Student: What is the target?

Tutor: It is the Pcc1-like subunit of the KEOPS complex from Vulcanisaeta, or possibly one domain of it. The site is a β-strand near its N-terminus and a neighbouring helix. All structures and binding outcomes here are computed by prediction, not measured.

Student: The target sequence is: MIRGSITIEITMKSTEDCQVIALSLLPDEKGLPQGVSSIIKCINDKLIYEVTYNVESDRLLSVYNTIDDFIRNLRIVMESFNGLGR

The starting design, a 64-residue minibinder, is: GRKIKMIRPLPKPKGTKMRITINFEKDGNEIEIVVEYDEGDDEEDIEEAILDALYEAFQIVANQ

Modelled complex:
């Protein structure tokens, strides 16, 4: 078993922006692979995405794909947020 | 345990907007990899850099 965590911290323009974006991302966590969990939260203007994993070594790609999916979703949400004028 | 620290070389940063910390534990050993990215010229390049760093980190774990 390989266990660990990956933390991505992204600075937003404001605390309010962070909270709106974080709420837009929460519903997507239901599809996480076995042995993978994540949290999304704001600390002031910083969006914190943390993935915790405990997987067999042949399942590390599942962790990679989880991060890839988050980054794609974040980009879509941020582009929509900026299109609304912030 | 043993701690391995790998920092990707960067030009002088203008303003760091993203920080990635990767931690693994394997066979009682703790491995930490920290990658820092500038804001960059292009958001797509930042996304690719994140995924490349993850891939490299997982290759290190698989090769131990």
């Amino acid at each position: 078993m390989i266990r660990g965590s990956i933390t991505i911290e992204i600075t937003m323009k404001s605390t309010e922006d962070c909270q709106v974006i974080a709420l837009s991302l929460l519903p997507d966590e239901k599809g996480l692979p076995q042995g993978v969990s994540s949290i999304i939260k704001c600390i002031n203007d910083k969006l914190i995405y943390e993935v915790t994993y405990n997987v067999e070594s042949d399942r590390l790609l599942s962790v990679y794909n989880t991060i890839d999916d988050f980054i794609r979703n974040l980009r879509i949400v941020m582009e929509s947020f900026n299109g609304l004028g912030r | 345990g043993r701690k391995i620290k790998m920092i990707r070389p960067l030009p002088k940063p203008k303003g760091t907007k993203m920080r990635i910390t990767i931690n693994f534990e394997k066979d009682g050993n703790e491995i930490e990899i920290v990658v820092e990215y500038d804001e960059g010229d292009d958001e797509e390049d930042i996304e690719e850099a994140i995924l490349d760093a993850l891939y490299e980190a997982f290759q290190i774990v698989a090769n131990q």

The first trial makes R19Y in the binder's second strand and E47K in its helix. Does this variant lose affinity?

Tutor: No, predicted affinity is preserved. Neither the start nor the variant docks with any confidence, so there are no reliable contacts to interpret. The start remains the current lead.

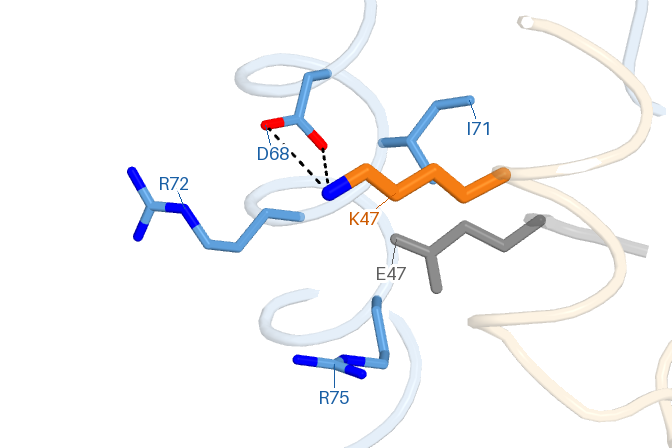
E47K near target D68, I71, R72 and R75, with the old side chain in gray, the new in orange and target residues in blue. Here and below, any dashes link polar atoms that lie close in one sampled model; the discussion ignores those that don't recur across predictions.

Student: After F24I in that strand and F58W in the helix, does binding go down?

Tutor: No, it is predicted to stay level. A pose does emerge, with W58 against target I2, S57 and L60, and I24 grazing I2, R3, G4 and Y53. These contacts bring no clear advantage, and neither mutation is kept.

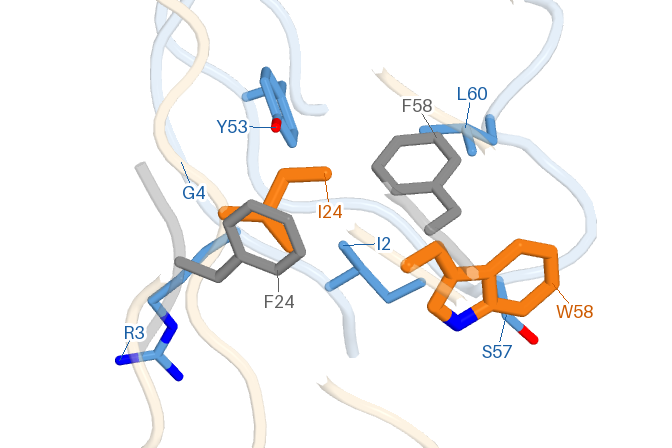
F58W and F24I by target I2, R3, G4, Y53, S57 and L60, with the old binder laid onto the new pose.

Student: Do E47R and V61I, both in the helix, strengthen binding?

Tutor: No, modelled binding stays about the same. Where the start has no settled contacts, R47 forms a salt bridge with target D68 and I61 rests on target I2. The chemistry is plausible, but the current lead stands.

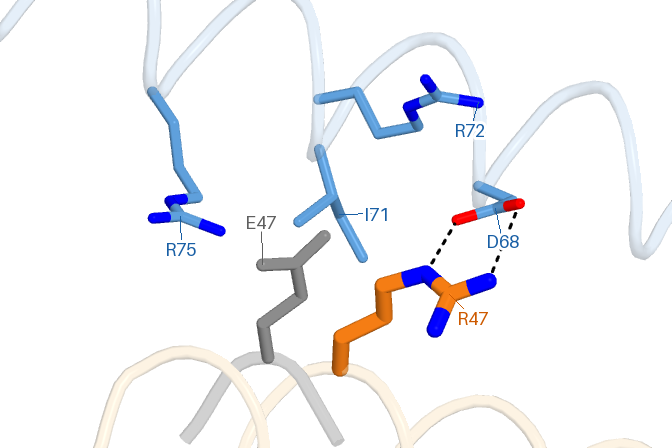
E47R with target D68, I71, R72 and R75.

Student: Is T21N, in the second strand, a favourable change?

Tutor: It is predicted to be neutral. Asparagine generally suits a strand less well than threonine, but the placement is uncertain with either, so little can be inferred. T21 stays.

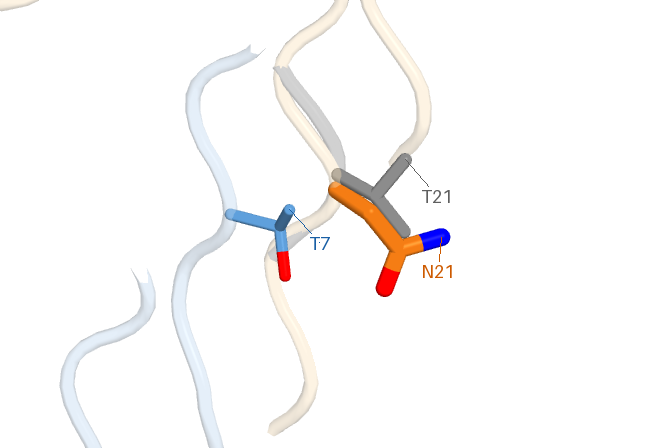
T21N with target T7.

Student: Suppose I say that F24V would impair recognition of the target. True?

Tutor: Not true; recognition is expected to improve. The binder now docks, with V24 only brushing target I2, R3 and Y53. Such light contact hardly explains the gain. Perhaps a small, strand-favouring residue lets the binder's strand settle beside the target's, although isoleucine, tried with F58W, brings no gain. F24V gives the new current lead.

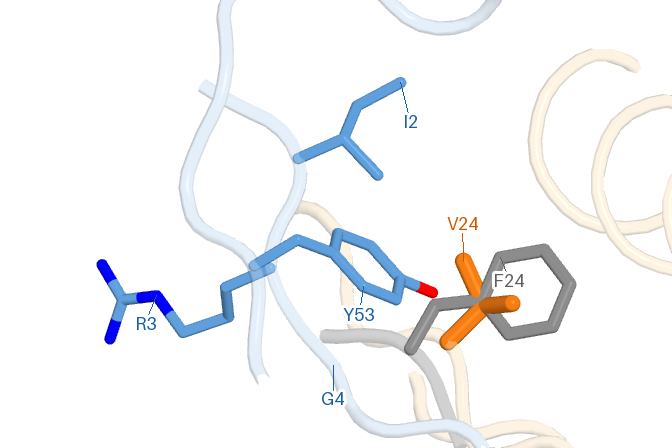
F24V with target I2, R3, G4 and Y53.

Student: Does the variant with R19K and I20L, in the same strand, lose affinity?

Tutor: No, it gains predicted affinity. K19 keeps arginine's backbone hydrogen bond to target E9, and L20 lies against target I8 as isoleucine does. Elsewhere, binder L51 picks up target I71. A subtle repacking may be responsible, but neither mutation can be credited alone. Both are carried forward.

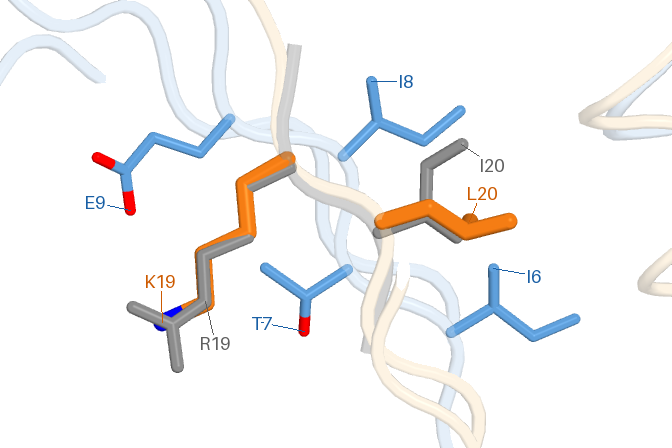
R19K and I20L with target I6, T7, I8 and E9.

Student: With M18I in the strand and L54W in the helix, does binding go down?

Tutor: Yes, it goes down in the prediction. I18 holds target I10 but loses methionine's contact with I8. W54 keeps target I6, trades Y64 and I67 for L60 and V63, and hydrogen-bonds to Y53. Binder L51 loses D68 and I71, while F58 shifts from V63 to I2. The large ring may displace the helix, though M18I could contribute. Both are dropped.

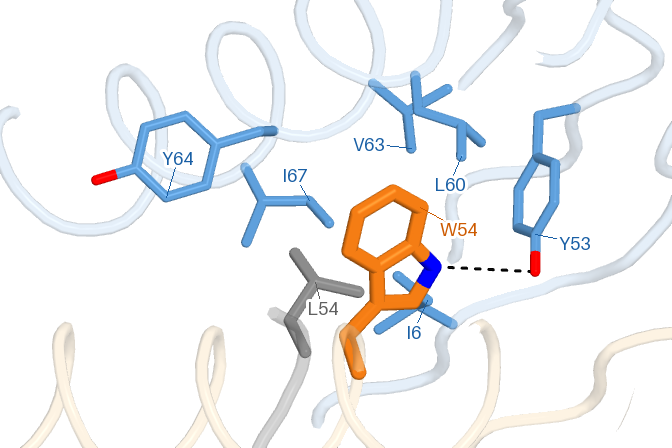
L54W with target I6, Y53, L60, V63, Y64 and I67.

Student: Do the helix mutations E47N and L54F strengthen binding?

Tutor: No, computed binding gets weaker. N47 hydrogen-bonds to target D68, giving up glutamate's contact with I71 and salt bridge to R75. F54 keeps I6 and Y64 but exchanges I67 for L60 and V63. Binder E43 gains a salt bridge to R72, yet L51 and F58 shift just as they do with tryptophan. That repetition suggests an aromatic ring crowds position 54. Neither mutation is kept.

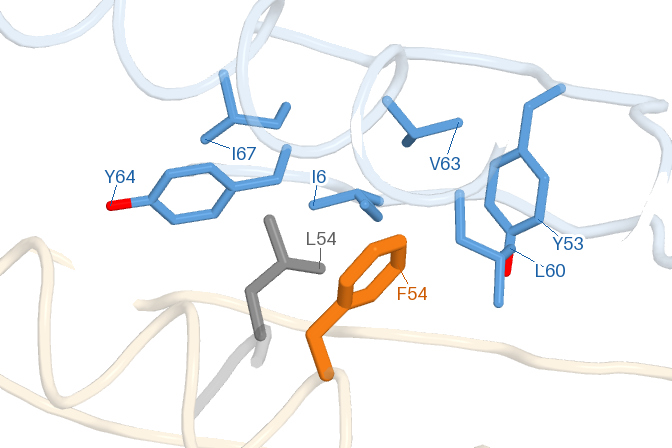
L54F with target I6, Y53, L60, V63, Y64 and I67.

Student: Is D42I, in the loop before the binder's helix, favourable?

Tutor: Yes, the prediction is favourable. Aspartate has no lasting contact, whereas isoleucine reaches target L74, probably extending the hydrophobic interface. Binder K19 also settles against E9, although L54 loses Y64 and E47 moves near the similarly charged D68. This becomes the current lead.

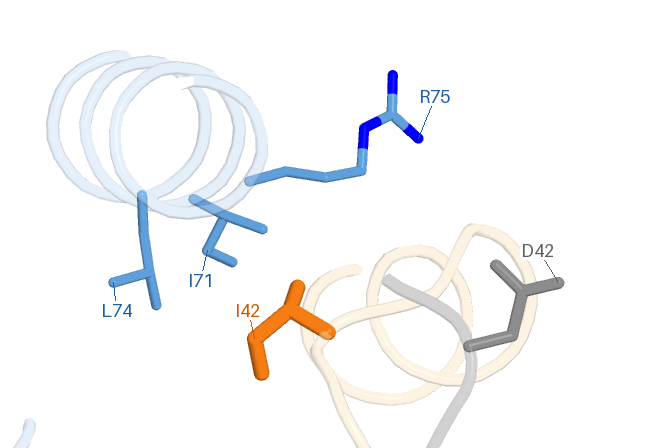
D42I by target I71, L74 and R75, with the old binder laid onto the new pose.

Student: Next door, E43S would impair recognition. Is that true?

Tutor: Not true; predicted recognition stays steady. Glutamate has no consistent partner here, and serine only skims target R75. Binder F58 gains Y64 without clear benefit. This loop side chain seems to matter little, and the current lead is unchanged.

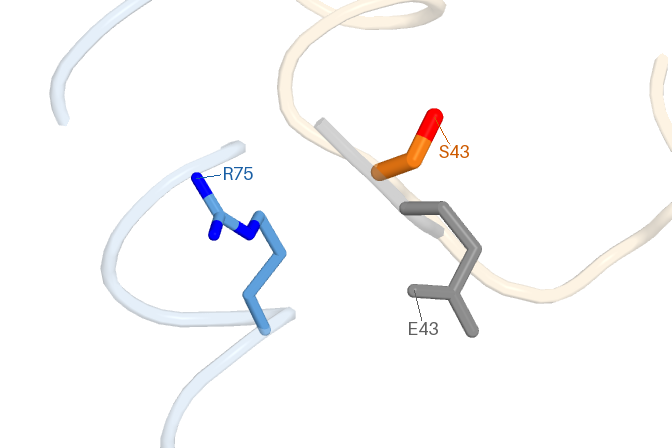
E43S with target R75.

Student: Does E47R, now alone on the current lead, cost affinity?

Tutor: No, modelled affinity rises. Glutamate pairs with target R75 but sits close to the negative D68. Arginine forms a salt bridge with D68 instead and keeps the contact with I71, although it approaches the positive R72. That exchange appears worthwhile, and it is kept. Its earlier neutral showing with V61I suggests that the benefit depends on the surrounding design.

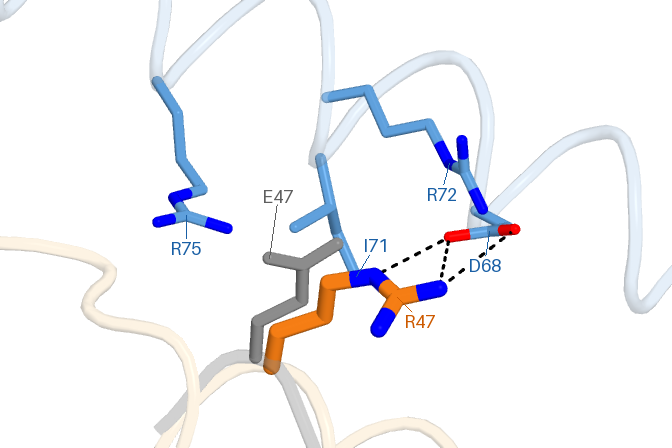
E47R with target D68, I71, R72 and R75.

Student: After E44D, at the start of the helix, does binding drop?

Tutor: Yes, it is predicted to drop. Both acids form a salt bridge with target R75, so the contacts do not explain the loss. The shorter aspartate might reach its partner with poorer geometry. E44 stays.

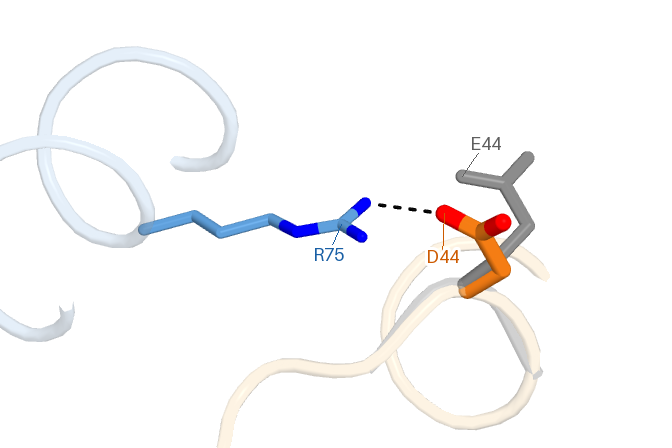
E44D with target R75.

Student: Do M18L in the second strand, V34I in the third and A62L in the helix strengthen binding?

Tutor: Yes, together they strengthen predicted binding. L18 retains methionine's contacts with target I8 and I10, and position 34 has no regular target contact before or after. L62 reaches target I2 and L60, where alanine has no stable partner. That added hydrophobic cover is a plausible cause, but it is not isolated. All three join the current lead.

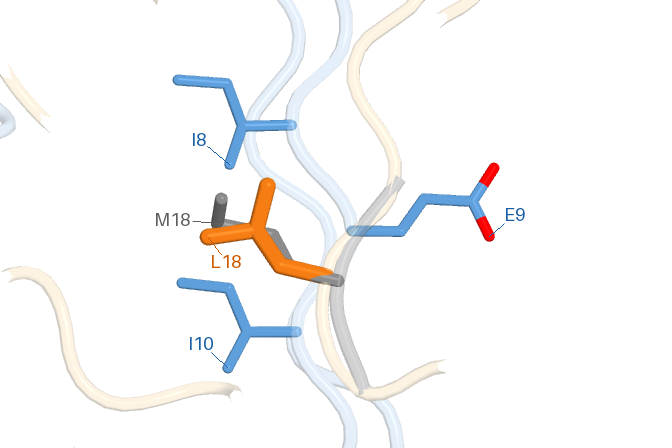
M18L with target I8, E9 and I10.

Student: Is the combination of E43S in the loop and L54V in the helix favourable?

Tutor: Yes, it is computed to be favourable. Position 43 just grazes target R75 either way. V54 keeps target I6 but releases Y64 and I67, and binder L51 takes up I67. Since E43S alone is neutral on an earlier lead, valine is the likelier contributor. A smaller residue may let the helix seat better, which fits the losses in both aromatic variants. Both mutations are kept.

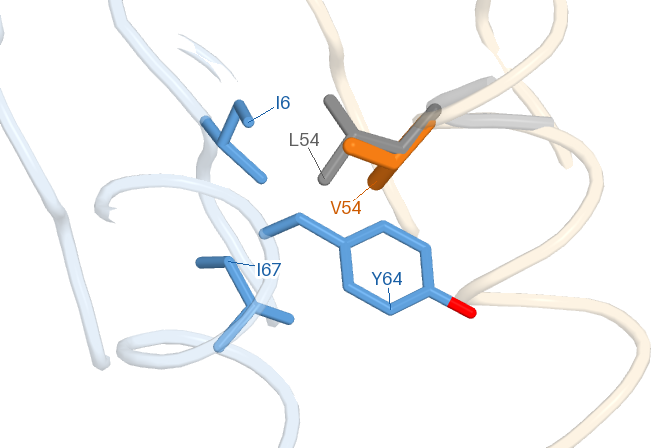
L54V with target I6, Y64 and I67.

Student: K19H in the strand with I42Y in the loop would impair recognition. True?

Tutor: True, and the predicted loss is large. H19 keeps the backbone bond to target E9 but loses lysine's packing against it. Y42 retains target I10, L74 and the backbone hydrogen bond to R75, but trades packing on R75 for M78. Binder L18 also contacts I8. These modest shifts do not fully explain such a fall; tyrosine may be too bulky, or histidine a poor partner for E9. Both are discarded.

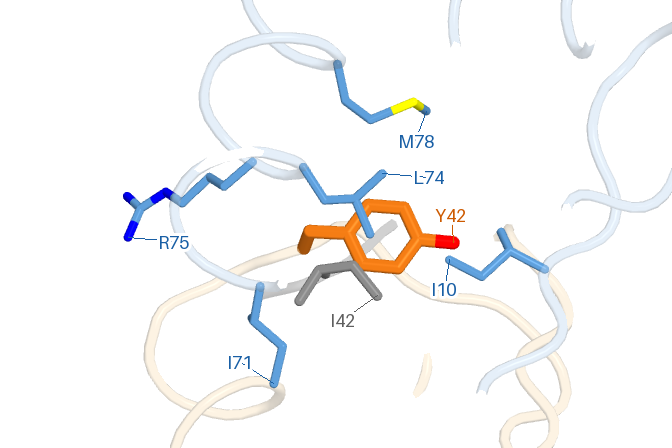
I42Y with target I10, I71, L74, R75 and M78.

Student: Does E25K, in the second strand, lose affinity?

Tutor: Yes, predicted affinity is lost. Glutamate lies against target R3 and forms a salt bridge with it, while lysine keeps only the backbone hydrogen bond. Binder K19 also loses its packing on E9. Replacing an attractive charge with a repulsive one probably explains the result, and E25 stays.

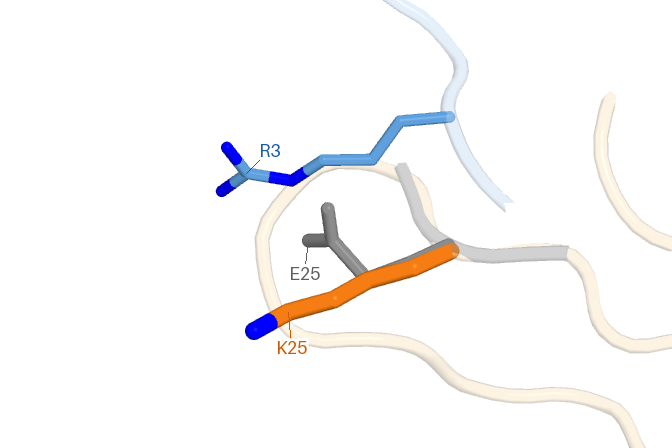
E25K with target R3.

Student: Which design comes out best overall?

Tutor: The lead formed by adding E43S and L54V. It also carries M18L, R19K, I20L, F24V, V34I, D42I, E47R and A62L. It is predicted to bind far better than the start, with a confidently modelled interface.

Its sequence is: GRKIKMIRPLPKPKGTKLKLTINVEKDGNEIEIIVEYDEGDISEDIREAILDAVYEAFQIVLNQ

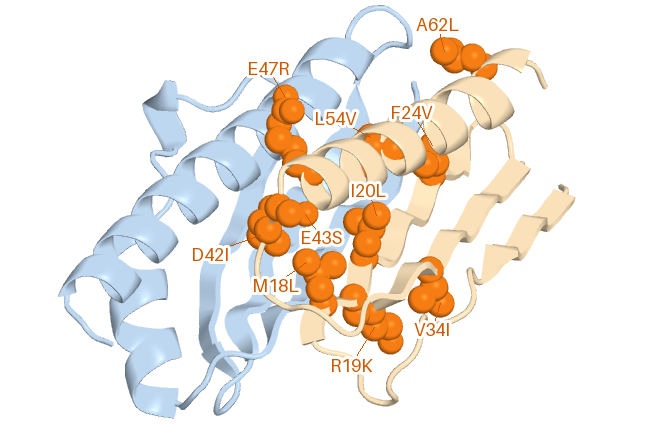
The whole final complex, with the target in pale blue, the binder in pale orange and side chains that differ from the start as orange spheres.

Student: What does this target want from a binder?

Tutor: The predictions favour a strand that pairs with the target's strand. Binder K17, K19, T21, N23 and E25 make backbone hydrogen bonds to target T11, E9, T7, S5 and R3, respectively. Beside them, binder L18 and I22 cover target I10 and I6, and a small valine suits position 24.

They also favour hydrophobic side chains along the target's helix. Binder I42 meets L74, I50 and L51 meet I71, F58 meets L60 and V63, and L62 meets L60 and I2. Among these, a compact V54 rests on I6. Around the edge, complementary charges are preferred: binder E25 for target R3, E44 for R75 and R47 for D68.

The predictions disfavour a positive charge at binder position 25 and a shortened acid at 44. They also caution against aromatic rings at 54 and against H19 combined with Y42, though those losses come from paired mutations and cannot be assigned to one residue with certainty.